Mutating a nanobody against a Paenibacillus response regulator

The nanobody covers a surface made of one face of a helix, the neighbouring strand region and an arginine from another helix. This mixed polar and hydrophobic patch belongs to a response regulator transcription factor from Paenibacillus, and the sequence used may represent a single domain. All structures and binding outcomes here come from computational prediction, and none has been measured experimentally.

Target sequence: MRVGIVDDQQLVRHGFITLLTDKEDMEVVGEASDGREAVLLADRACPHALLMDVQMPEYSGIDATREILATCRTARLSF

Starting nanobody: EVQLQASGGGLVQPGGSLRLSCAASGIAVSAASMSWYRQAPGKQREVVATISTEGNTAYQDSVEGRFTISRDMAKNTVYLQMNSLKPEDTAVYFCNALYYDGTYRAYWGQGTQVTVSS

In silico complex, binder last:
């Protein structure tokens, strides 16, 4: 399963990426620090899922969902 | 082929200092996000400090201001300077590398024991 990680805190992102990368059936294909970067990640890699922190201050998961679905119909958002 | 060799642990009194080293081979420390993790007995392994490929650092709240992560490109080594050590810092410390080339790969070193006790 190809996933992207979205979180505004570098330490949290690194820890989560490491945790998921240790899973046999997971492939972490990118990271993003806000919703705009998440849209760019979705366009570039079109992951099966984006794991998103709903409380990112600049770009809500709803706004990111709209733009991601416009560019990558197979992506699923998980909060 | 990728190897991370952690060292520098030991027994130290509260308030003391230690410097951990993570010597890397098979990977340049500048090409990966480098981190230190720790695991106390009976607890989950937790990330303590990270330094990105760009050199940006981040720390767990409980160690910020006391611990400093750094790297030496010439020696291909990552350090954790630990000052003002507390009994709560007692754990096995692990070096980690996250390498990205379209997907992430994680590499782990063996642990080095840090014990803070009077």
């Amino acid at each position: 399963m190809r996933v992207g990680i979205v979180d505004d805190q570098q330490l949290v992102r690194h820890g989560f990426i490491t945790l998921l990368t240790d899973k046999e059936d997971m492939e972490v294909v990118g990271e993003a620090s806000d919703g705009r970067e998440a849209v760019l990640l979705a366009d570039r890699a079109c992951p099966h899922a984006l794991l998103m922190d709903v409380q990112m201050p600049e770009y809500s998961g709803i706004d990111a969902t709209r733009e991601i679905l416009a560019t990558c119909r197979t992506a699923r958002l998980s909060f | 082929e990728v190897q991370l060799q952690a060292s520098g642990g030991g027994l130290v009194q509260p308030g003391g200092s230690l410097r951990l080293s993570c010597a890397a081979s098979g990977i340049a420390v500048s090409a990966a996000s480098m981190s230190w993790y720790r695991q106390a007995p009976g607890k989950q392994r937790e990330v303590v400090a990270t330094i990105s490929t760009e050199g940006n650092t981040a720390y767990q709240d409980s160690v910020e201001g006391r611990f400093t992560i750094s790297r030496d490109m010439a020696k291909n080594t990552v350090y954790l300077q630990m000052n003002s050590l507390k009994p709560e810092d007692t754990a096995v410390y692990f070096c980690n590398a996250l390498y990205y080339d379209g997907t992430y790969r994680a590499y782990w070193g063996q642990g080095t024991q840090v014990t803070v006790s009077s």

Residues are numbered sequentially along each chain, without an antibody numbering scheme. In the starting model, binder residues S33, S35, Y37, T50, N96 and L98 surround H14 of the target helix. CDR2 meets target Q10 and L11, while CDR3 reaches the target segment from E27 to E31 and also R44. Each round introduces mutations into the baseline, the best design up to that point.

Round 1, N96T+Y100Q+G102S in CDR3, gives a predicted loss. Binder Y100 hydrogen-bonds to target R44 and the V29 backbone, whereas glutamine turns to H14 and E31. T96 trades a hydrogen bond to H14 for contact with T18, S102 makes no lasting contact, and binder S35 and Y37 also leave H14. Losing the reach of the tyrosine may matter, but the mutations cannot be separated.

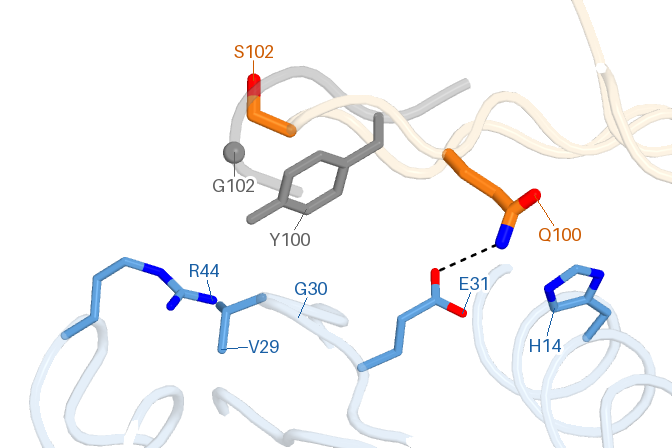
Y100Q and G102S near target H14, V29, E31 and R44, with old side chains in gray, new ones in orange and target residues in blue. Dashes in these pictures mark polar contacts in a single prediction; the description keeps to bonds found in a majority of the models.

Round 2, S33K+T50I+Y104K, underperforms badly in silico, and the model cannot place the binder reliably. In the baseline, S33 and T50 hydrogen-bond to target H14, and Y104 lies against target I17, V28, G30 and E31. Lysine could crowd the histidine or bring charge into the largely nonpolar site around I17, and isoleucine has no side-chain hydrogen bond to offer.

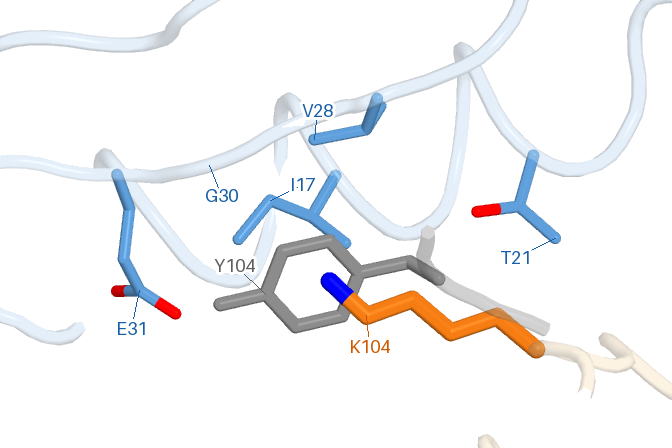
Y104K with target I17, T21, V28, G30 and E31.

Round 3 tests S33N in CDR1 and leaves predicted binding about the same. Asparagine rests against target H14 in place of the serine's hydrogen bond, and binder S35 and Y37 lose their contacts with that histidine. These particular interactions therefore appear dispensable, and the baseline keeps serine.

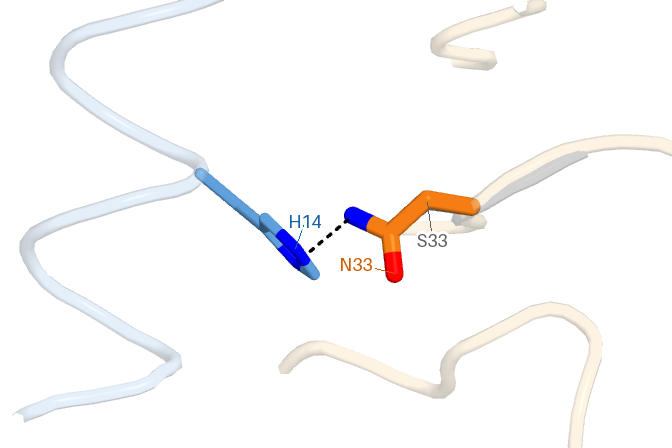
S33N beside target H14.

In round 4, Y100M+G102R+R105I is expected to be a weaker binder. Methionine lies against target H14, I17 and E31 and cannot make the tyrosine's hydrogen bonds to V29 and R44. Binder R102 sits against target R44, bringing two positive charges together, while I105 loses a faint contact with T21. Both the missing bonds and the repulsion are plausible causes.

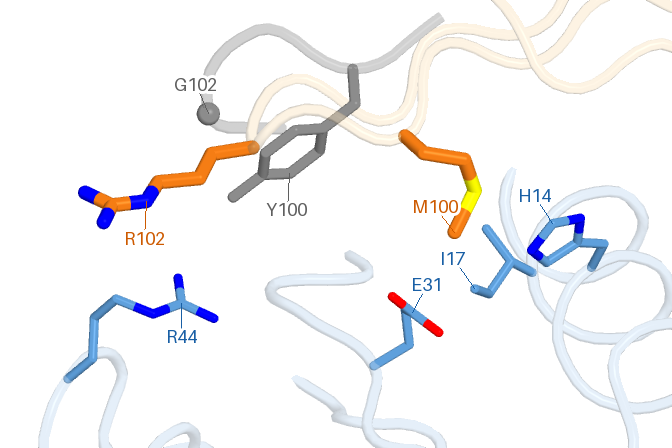
Y100M and G102R near target H14, I17, E31 and R44, with the old binder superposed on the new pose.

Round 5, N96R, produces a large predicted loss, with no dependable model of the complex. The original asparagine sits at the base of CDR3 and hydrogen-bonds to target H14. A long, charged arginine probably cannot be accommodated so close to the helix.

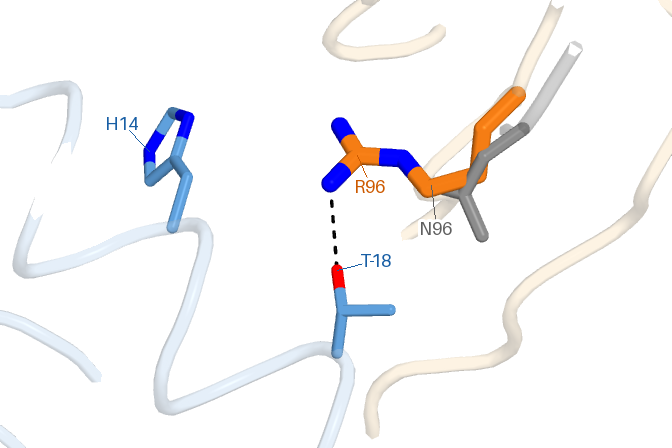
N96R with target H14 and T18.

Round 6 combines T50G+T57S+Y104G and falls far below the baseline in silico. The binding orientation becomes uncertain. Glycine removes the side chains that meet target Q10, L11 and H14 in CDR2 and the patch around I17 in CDR3. T57 only grazes Q10, so the glycines are the likelier cause, though neither is tested alone.

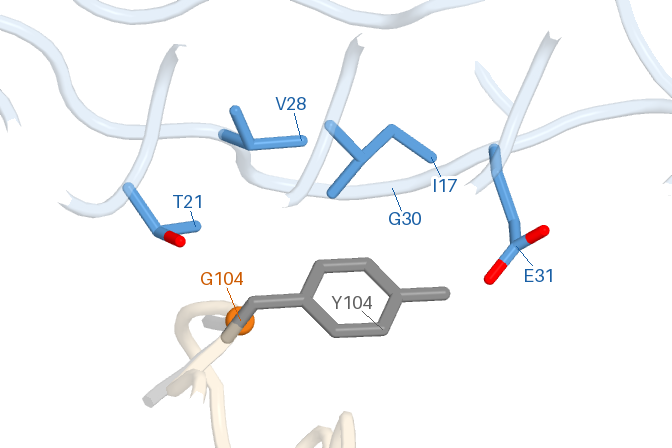
Y104G with target I17, T21, V28, G30 and E31.

Round 7, T50N in CDR2, yields a predicted gain. Threonine touches target Q10 and L11 and hydrogen-bonds to H14, whereas asparagine hydrogen-bonds to both Q10 and H14 and rests against the histidine. Its amide can both donate and accept, which seems to suit bridging polar residues one helical turn apart. T50N enters the baseline.

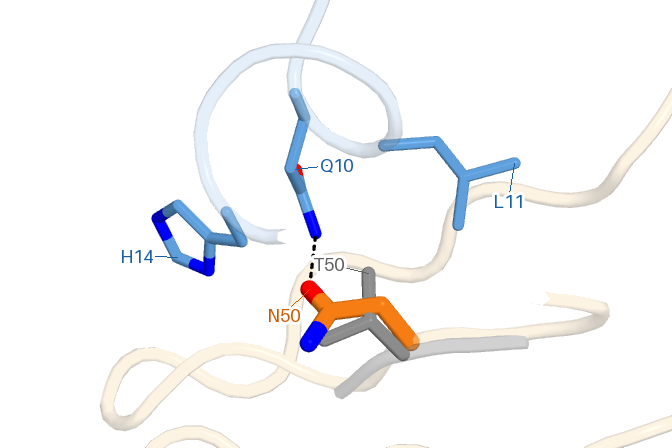
T50N with target Q10, L11 and H14.

Round 8, N50S+T57D+Y104I, is roughly level with the baseline in silico. S50 keeps only the bond to target Q10, and D57 remains peripheral. I104 loses E31 but preserves contact with target I17, V28 and G30, including the backbone hydrogen bond to V28. Binder Y100 also lets go of V29. An aliphatic residue thus seems tolerable at 104, although opposing effects could be cancelling. None of these mutations is kept.

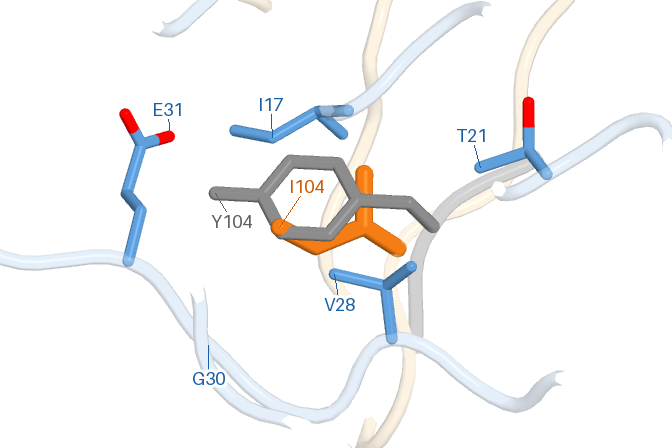
Y104I with target I17, T21, V28, G30 and E31.

With N50Q+N56W+A58N, the round 9 design is expected to be a much weaker binder. Q50 touches target H14 but loses the asparagine's hydrogen bonds, perhaps because it is one methylene longer. W56 gives up a backbone hydrogen bond to Q10 without finding another partner, while N58 touches Q10 and L11 as alanine does. Together the larger side chains appear to unsettle the fit of CDR2 against the helix.

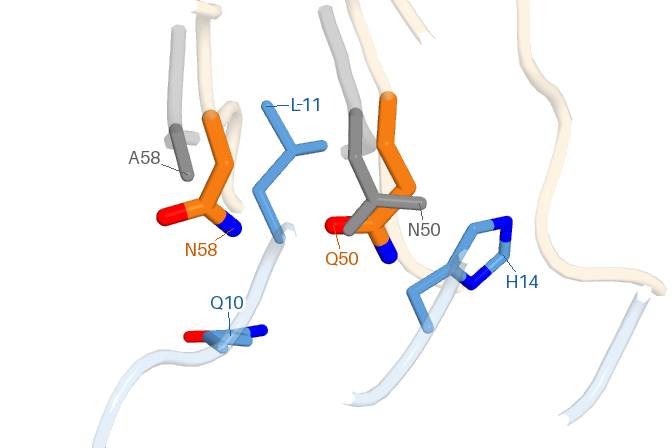
N50Q and A58N with target Q10, L11 and H14.

Round 10, N56R+L98D+R105G, brings a severe predicted loss and no trustworthy pose. In the baseline, N56 forms a backbone hydrogen bond with target Q10, L98 covers H14 and I17, and R105 brushes T21. Burying aspartate against I17 would be costly because a charge must shed its water, but the other mutations may contribute.

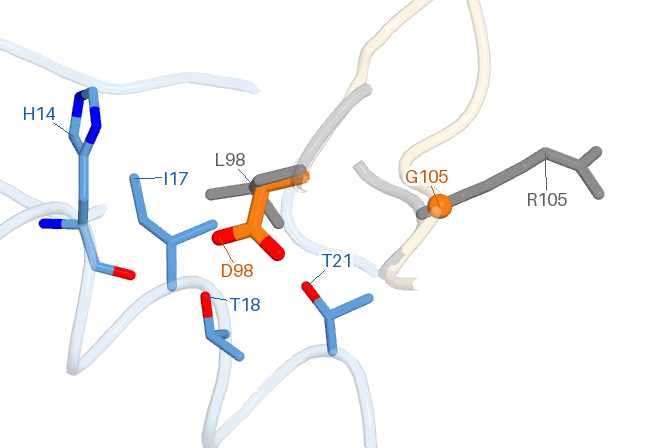
L98D and R105G near target H14, I17, T18 and T21, with the variant superposed on the earlier design's pose.

Round 11 makes the single mutation L98V, which underperforms in silico. Valine still touches target H14 but no longer reaches I17. Elsewhere, binder Y100 loses V29 and binder A58 loses L11. Hydrophobic character alone is apparently insufficient here, and the length of leucine seems to help seat the interface.

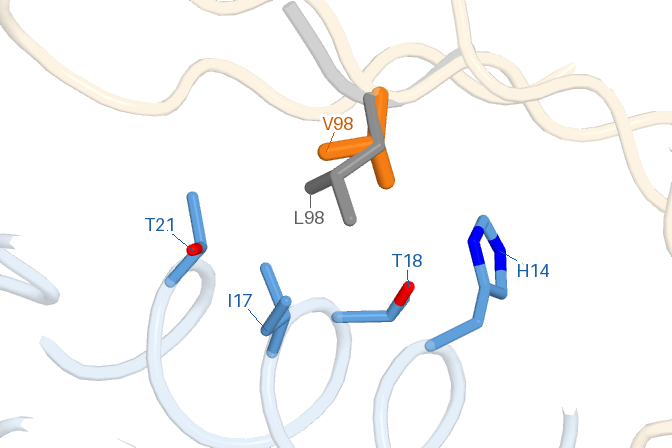
L98V with target H14, I17, T18 and T21.

Round 12, D101T, makes no appreciable difference to predicted binding. Neither side chain at this CDR3 position stays in contact with the target, which is consistent with the charge mattering little. The baseline retains aspartate.

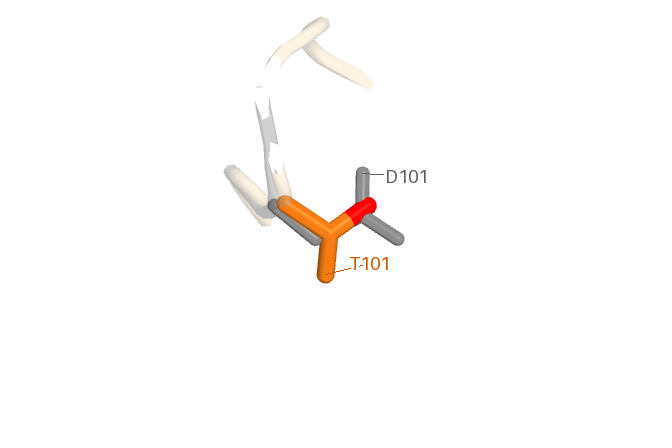
D101T, with no target residue close enough to be drawn.

In round 13, Y104F outperforms the baseline in silico and is carried forward. Phenylalanine keeps the ring against target I17, V28, G30 and E31, along with the backbone hydrogen bond to V28. Only the hydroxyl's bond to E31 disappears. That bond may not repay the cost of taking the hydroxyl out of water, although the contacts alone do not explain the gain.

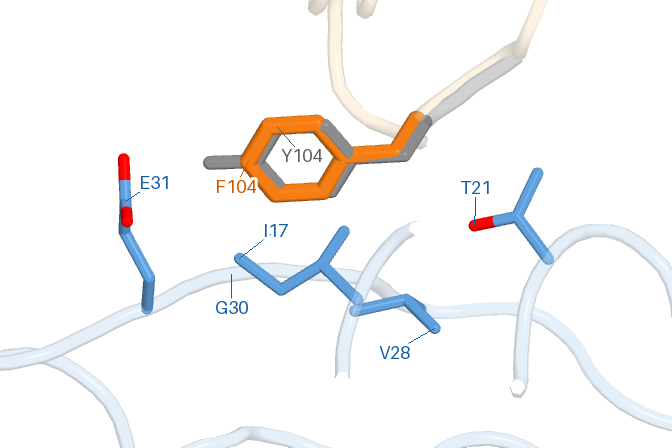
Y104F with target I17, T21, V28, G30 and E31.

Round 14, S33A+N56T+Y99R, is expected to be a stronger binder and becomes the baseline. A33 replaces a hydrogen bond to target H14 with nonpolar contact, T56 preserves the backbone bond to Q10, and position 99 stays clear of the target. Binder N50 now also touches L11, while Y37 and A58 lose packing against T18 and Q10, respectively. A subtle reseating on the helix may be responsible, and no single mutation can be credited.

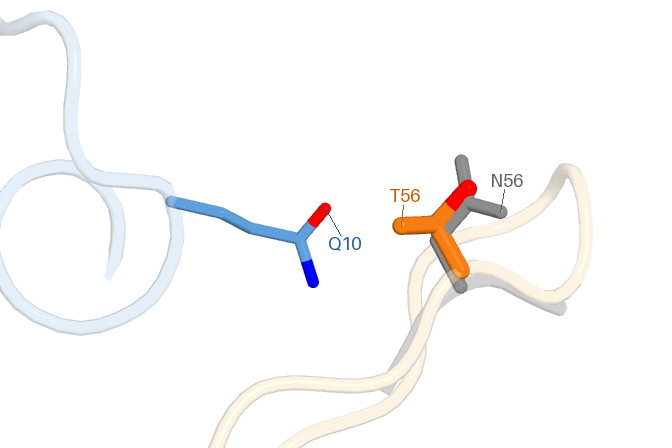
N56T beside target Q10.

Round 15, S52E in CDR2, results in a predicted loss. Serine only skims target Q10, whereas glutamate presses against Q10 and H14 and forms a salt bridge with R13. At the same time, binder A33 loses H14 and N50 loses L11. The new ion pair evidently does not compensate, possibly because the larger, charged side chain disturbs the neighbouring fit.

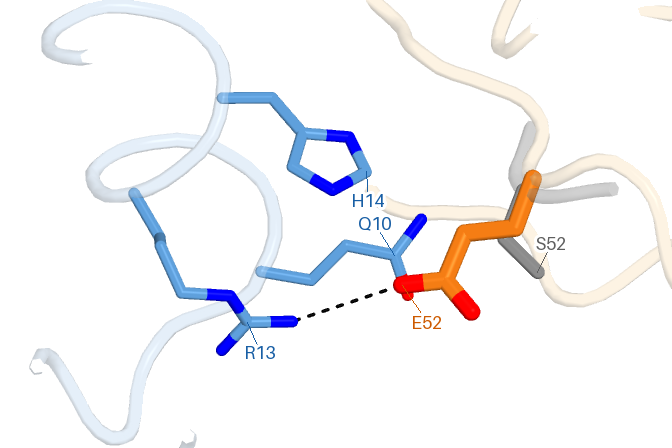
S52E with target Q10, R13 and H14.

L98S, in round 16, underperforms the baseline in silico. Where leucine covers target H14 and I17, serine makes only marginal contact with I17, and binder A33 also loses H14. As with valine, a shorter side chain probably leaves this part of the helix poorly covered.

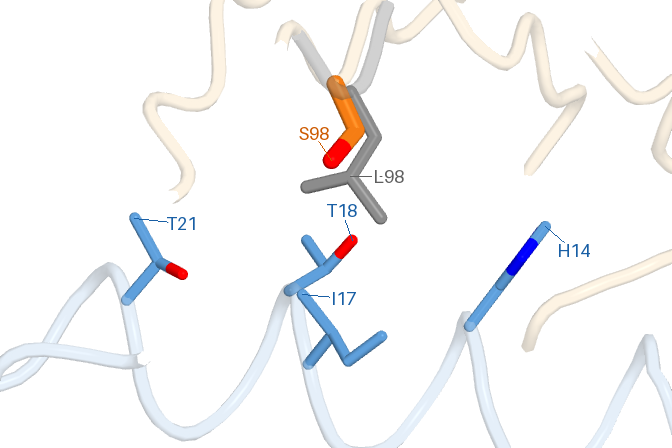
L98S with target H14, I17, T18 and T21.

Round 17, N96K, causes a large predicted loss, and the complex can no longer be modelled with confidence. In this baseline N96 has only a glancing contact with target T18, so a lost interaction is an unlikely explanation. Together with N96R, the result suggests that this position has no room for a long, positively charged side chain.

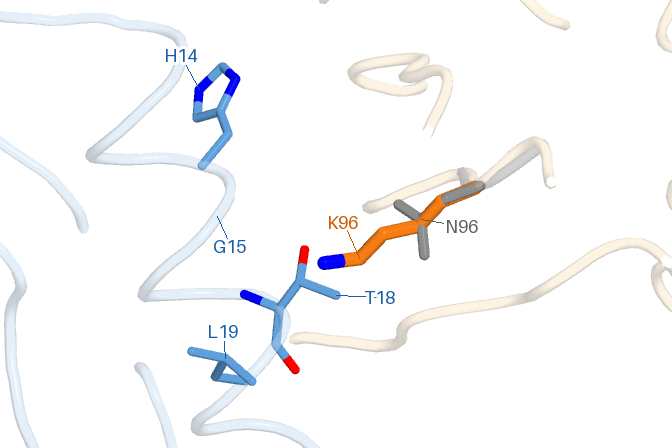
N96K near target H14, G15, T18 and L19, with the variant superposed on the earlier design's pose.

Round 18, Y59I, leaves the prediction essentially unchanged. Both side chains lie at the edge of the interface and only brush target L11. Binder A58 regains contact with Q10 without evident benefit, and the tyrosine stays.

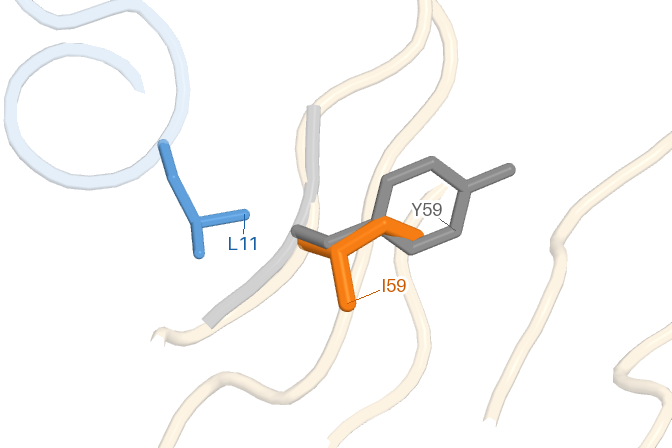
Y59I beside target L11.

Round 19, S52T+T56V+L98D, is expected to be a far weaker binder, and its placement on the target is unresolved. S52T and T56V are modest changes near target Q10, while L98D puts a charge where leucine covers H14 and I17. Both designs containing L98D lose a defined pose, which implicates the aspartate without isolating it.

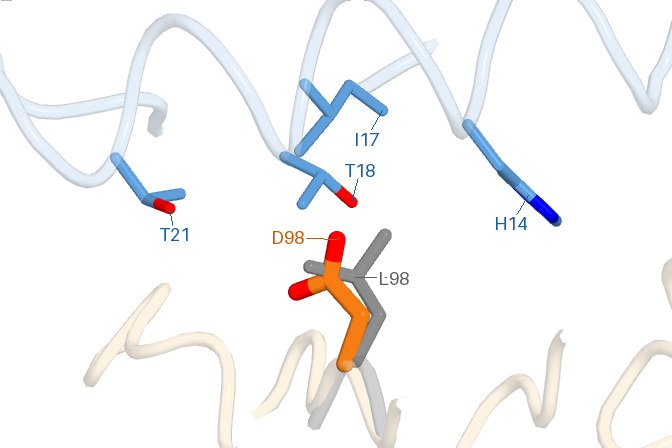
L98D near target H14, I17, T18 and T21, with the variant superposed on the earlier design's pose.

The best design overall is the round 14 baseline, which carries S33A+T50N+N56T+Y99R+Y104F. It is expected to be a much stronger binder than the starting nanobody, and its interface is modelled with confidence.

Final nanobody: EVQLQASGGGLVQPGGSLRLSCAASGIAVSAAAMSWYRQAPGKQREVVANISTEGTTAYQDSVEGRFTISRDMAKNTVYLQMNSLKPEDTAVYFCNALRYDGTFRAYWGQGTQVTVSS

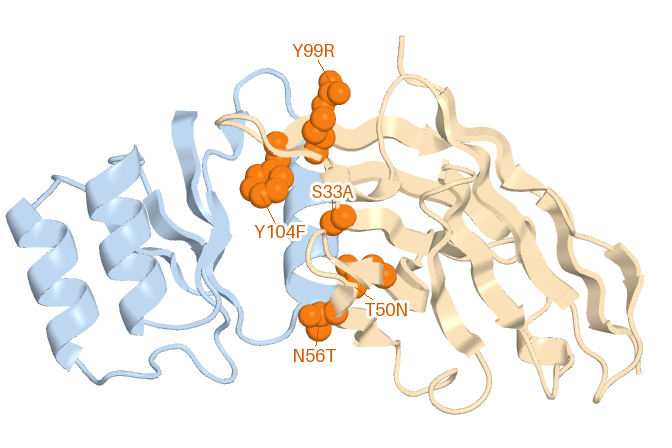
The whole final complex, with the target in pale blue, the binder in pale orange and side chains that differ from the start as orange spheres.

Along the target helix, the predictions favor compact side chains that fit closely. Asparagine at binder position 50 bridges target Q10 and H14, and leucine at 98 spans H14 and I17 better than valine or serine. Alanine at 33 suffices against H14, and position 56 contributes a backbone hydrogen bond to Q10. Binder V47 and A58 cover target L11, and Y37 and W108 meet T18, although V47, Y37 and W108 are never varied.

Toward the strand, the predictions favor a hydrophobic residue at binder position 104, with phenylalanine preferred to tyrosine, lying over target I17 and V28 and pairing with the V28 backbone. Tyrosine at 100 links target V29 and R44 and appears worth keeping, though it is only replaced alongside other mutations. Positions 59 and 101 tolerate the substitutions tried.

The predictions disfavor long cationic residues at binder position 96, shorter side chains at 98 and glutamate at 52, despite its salt bridge. Evidence from combined mutations also argues against aspartate at 98, lysine or glycine at 104, arginine at 102 beside target R44, and added bulk across CDR2. On this surface, the models reward well-placed hydrogen bonds and close nonpolar contact more than added charge.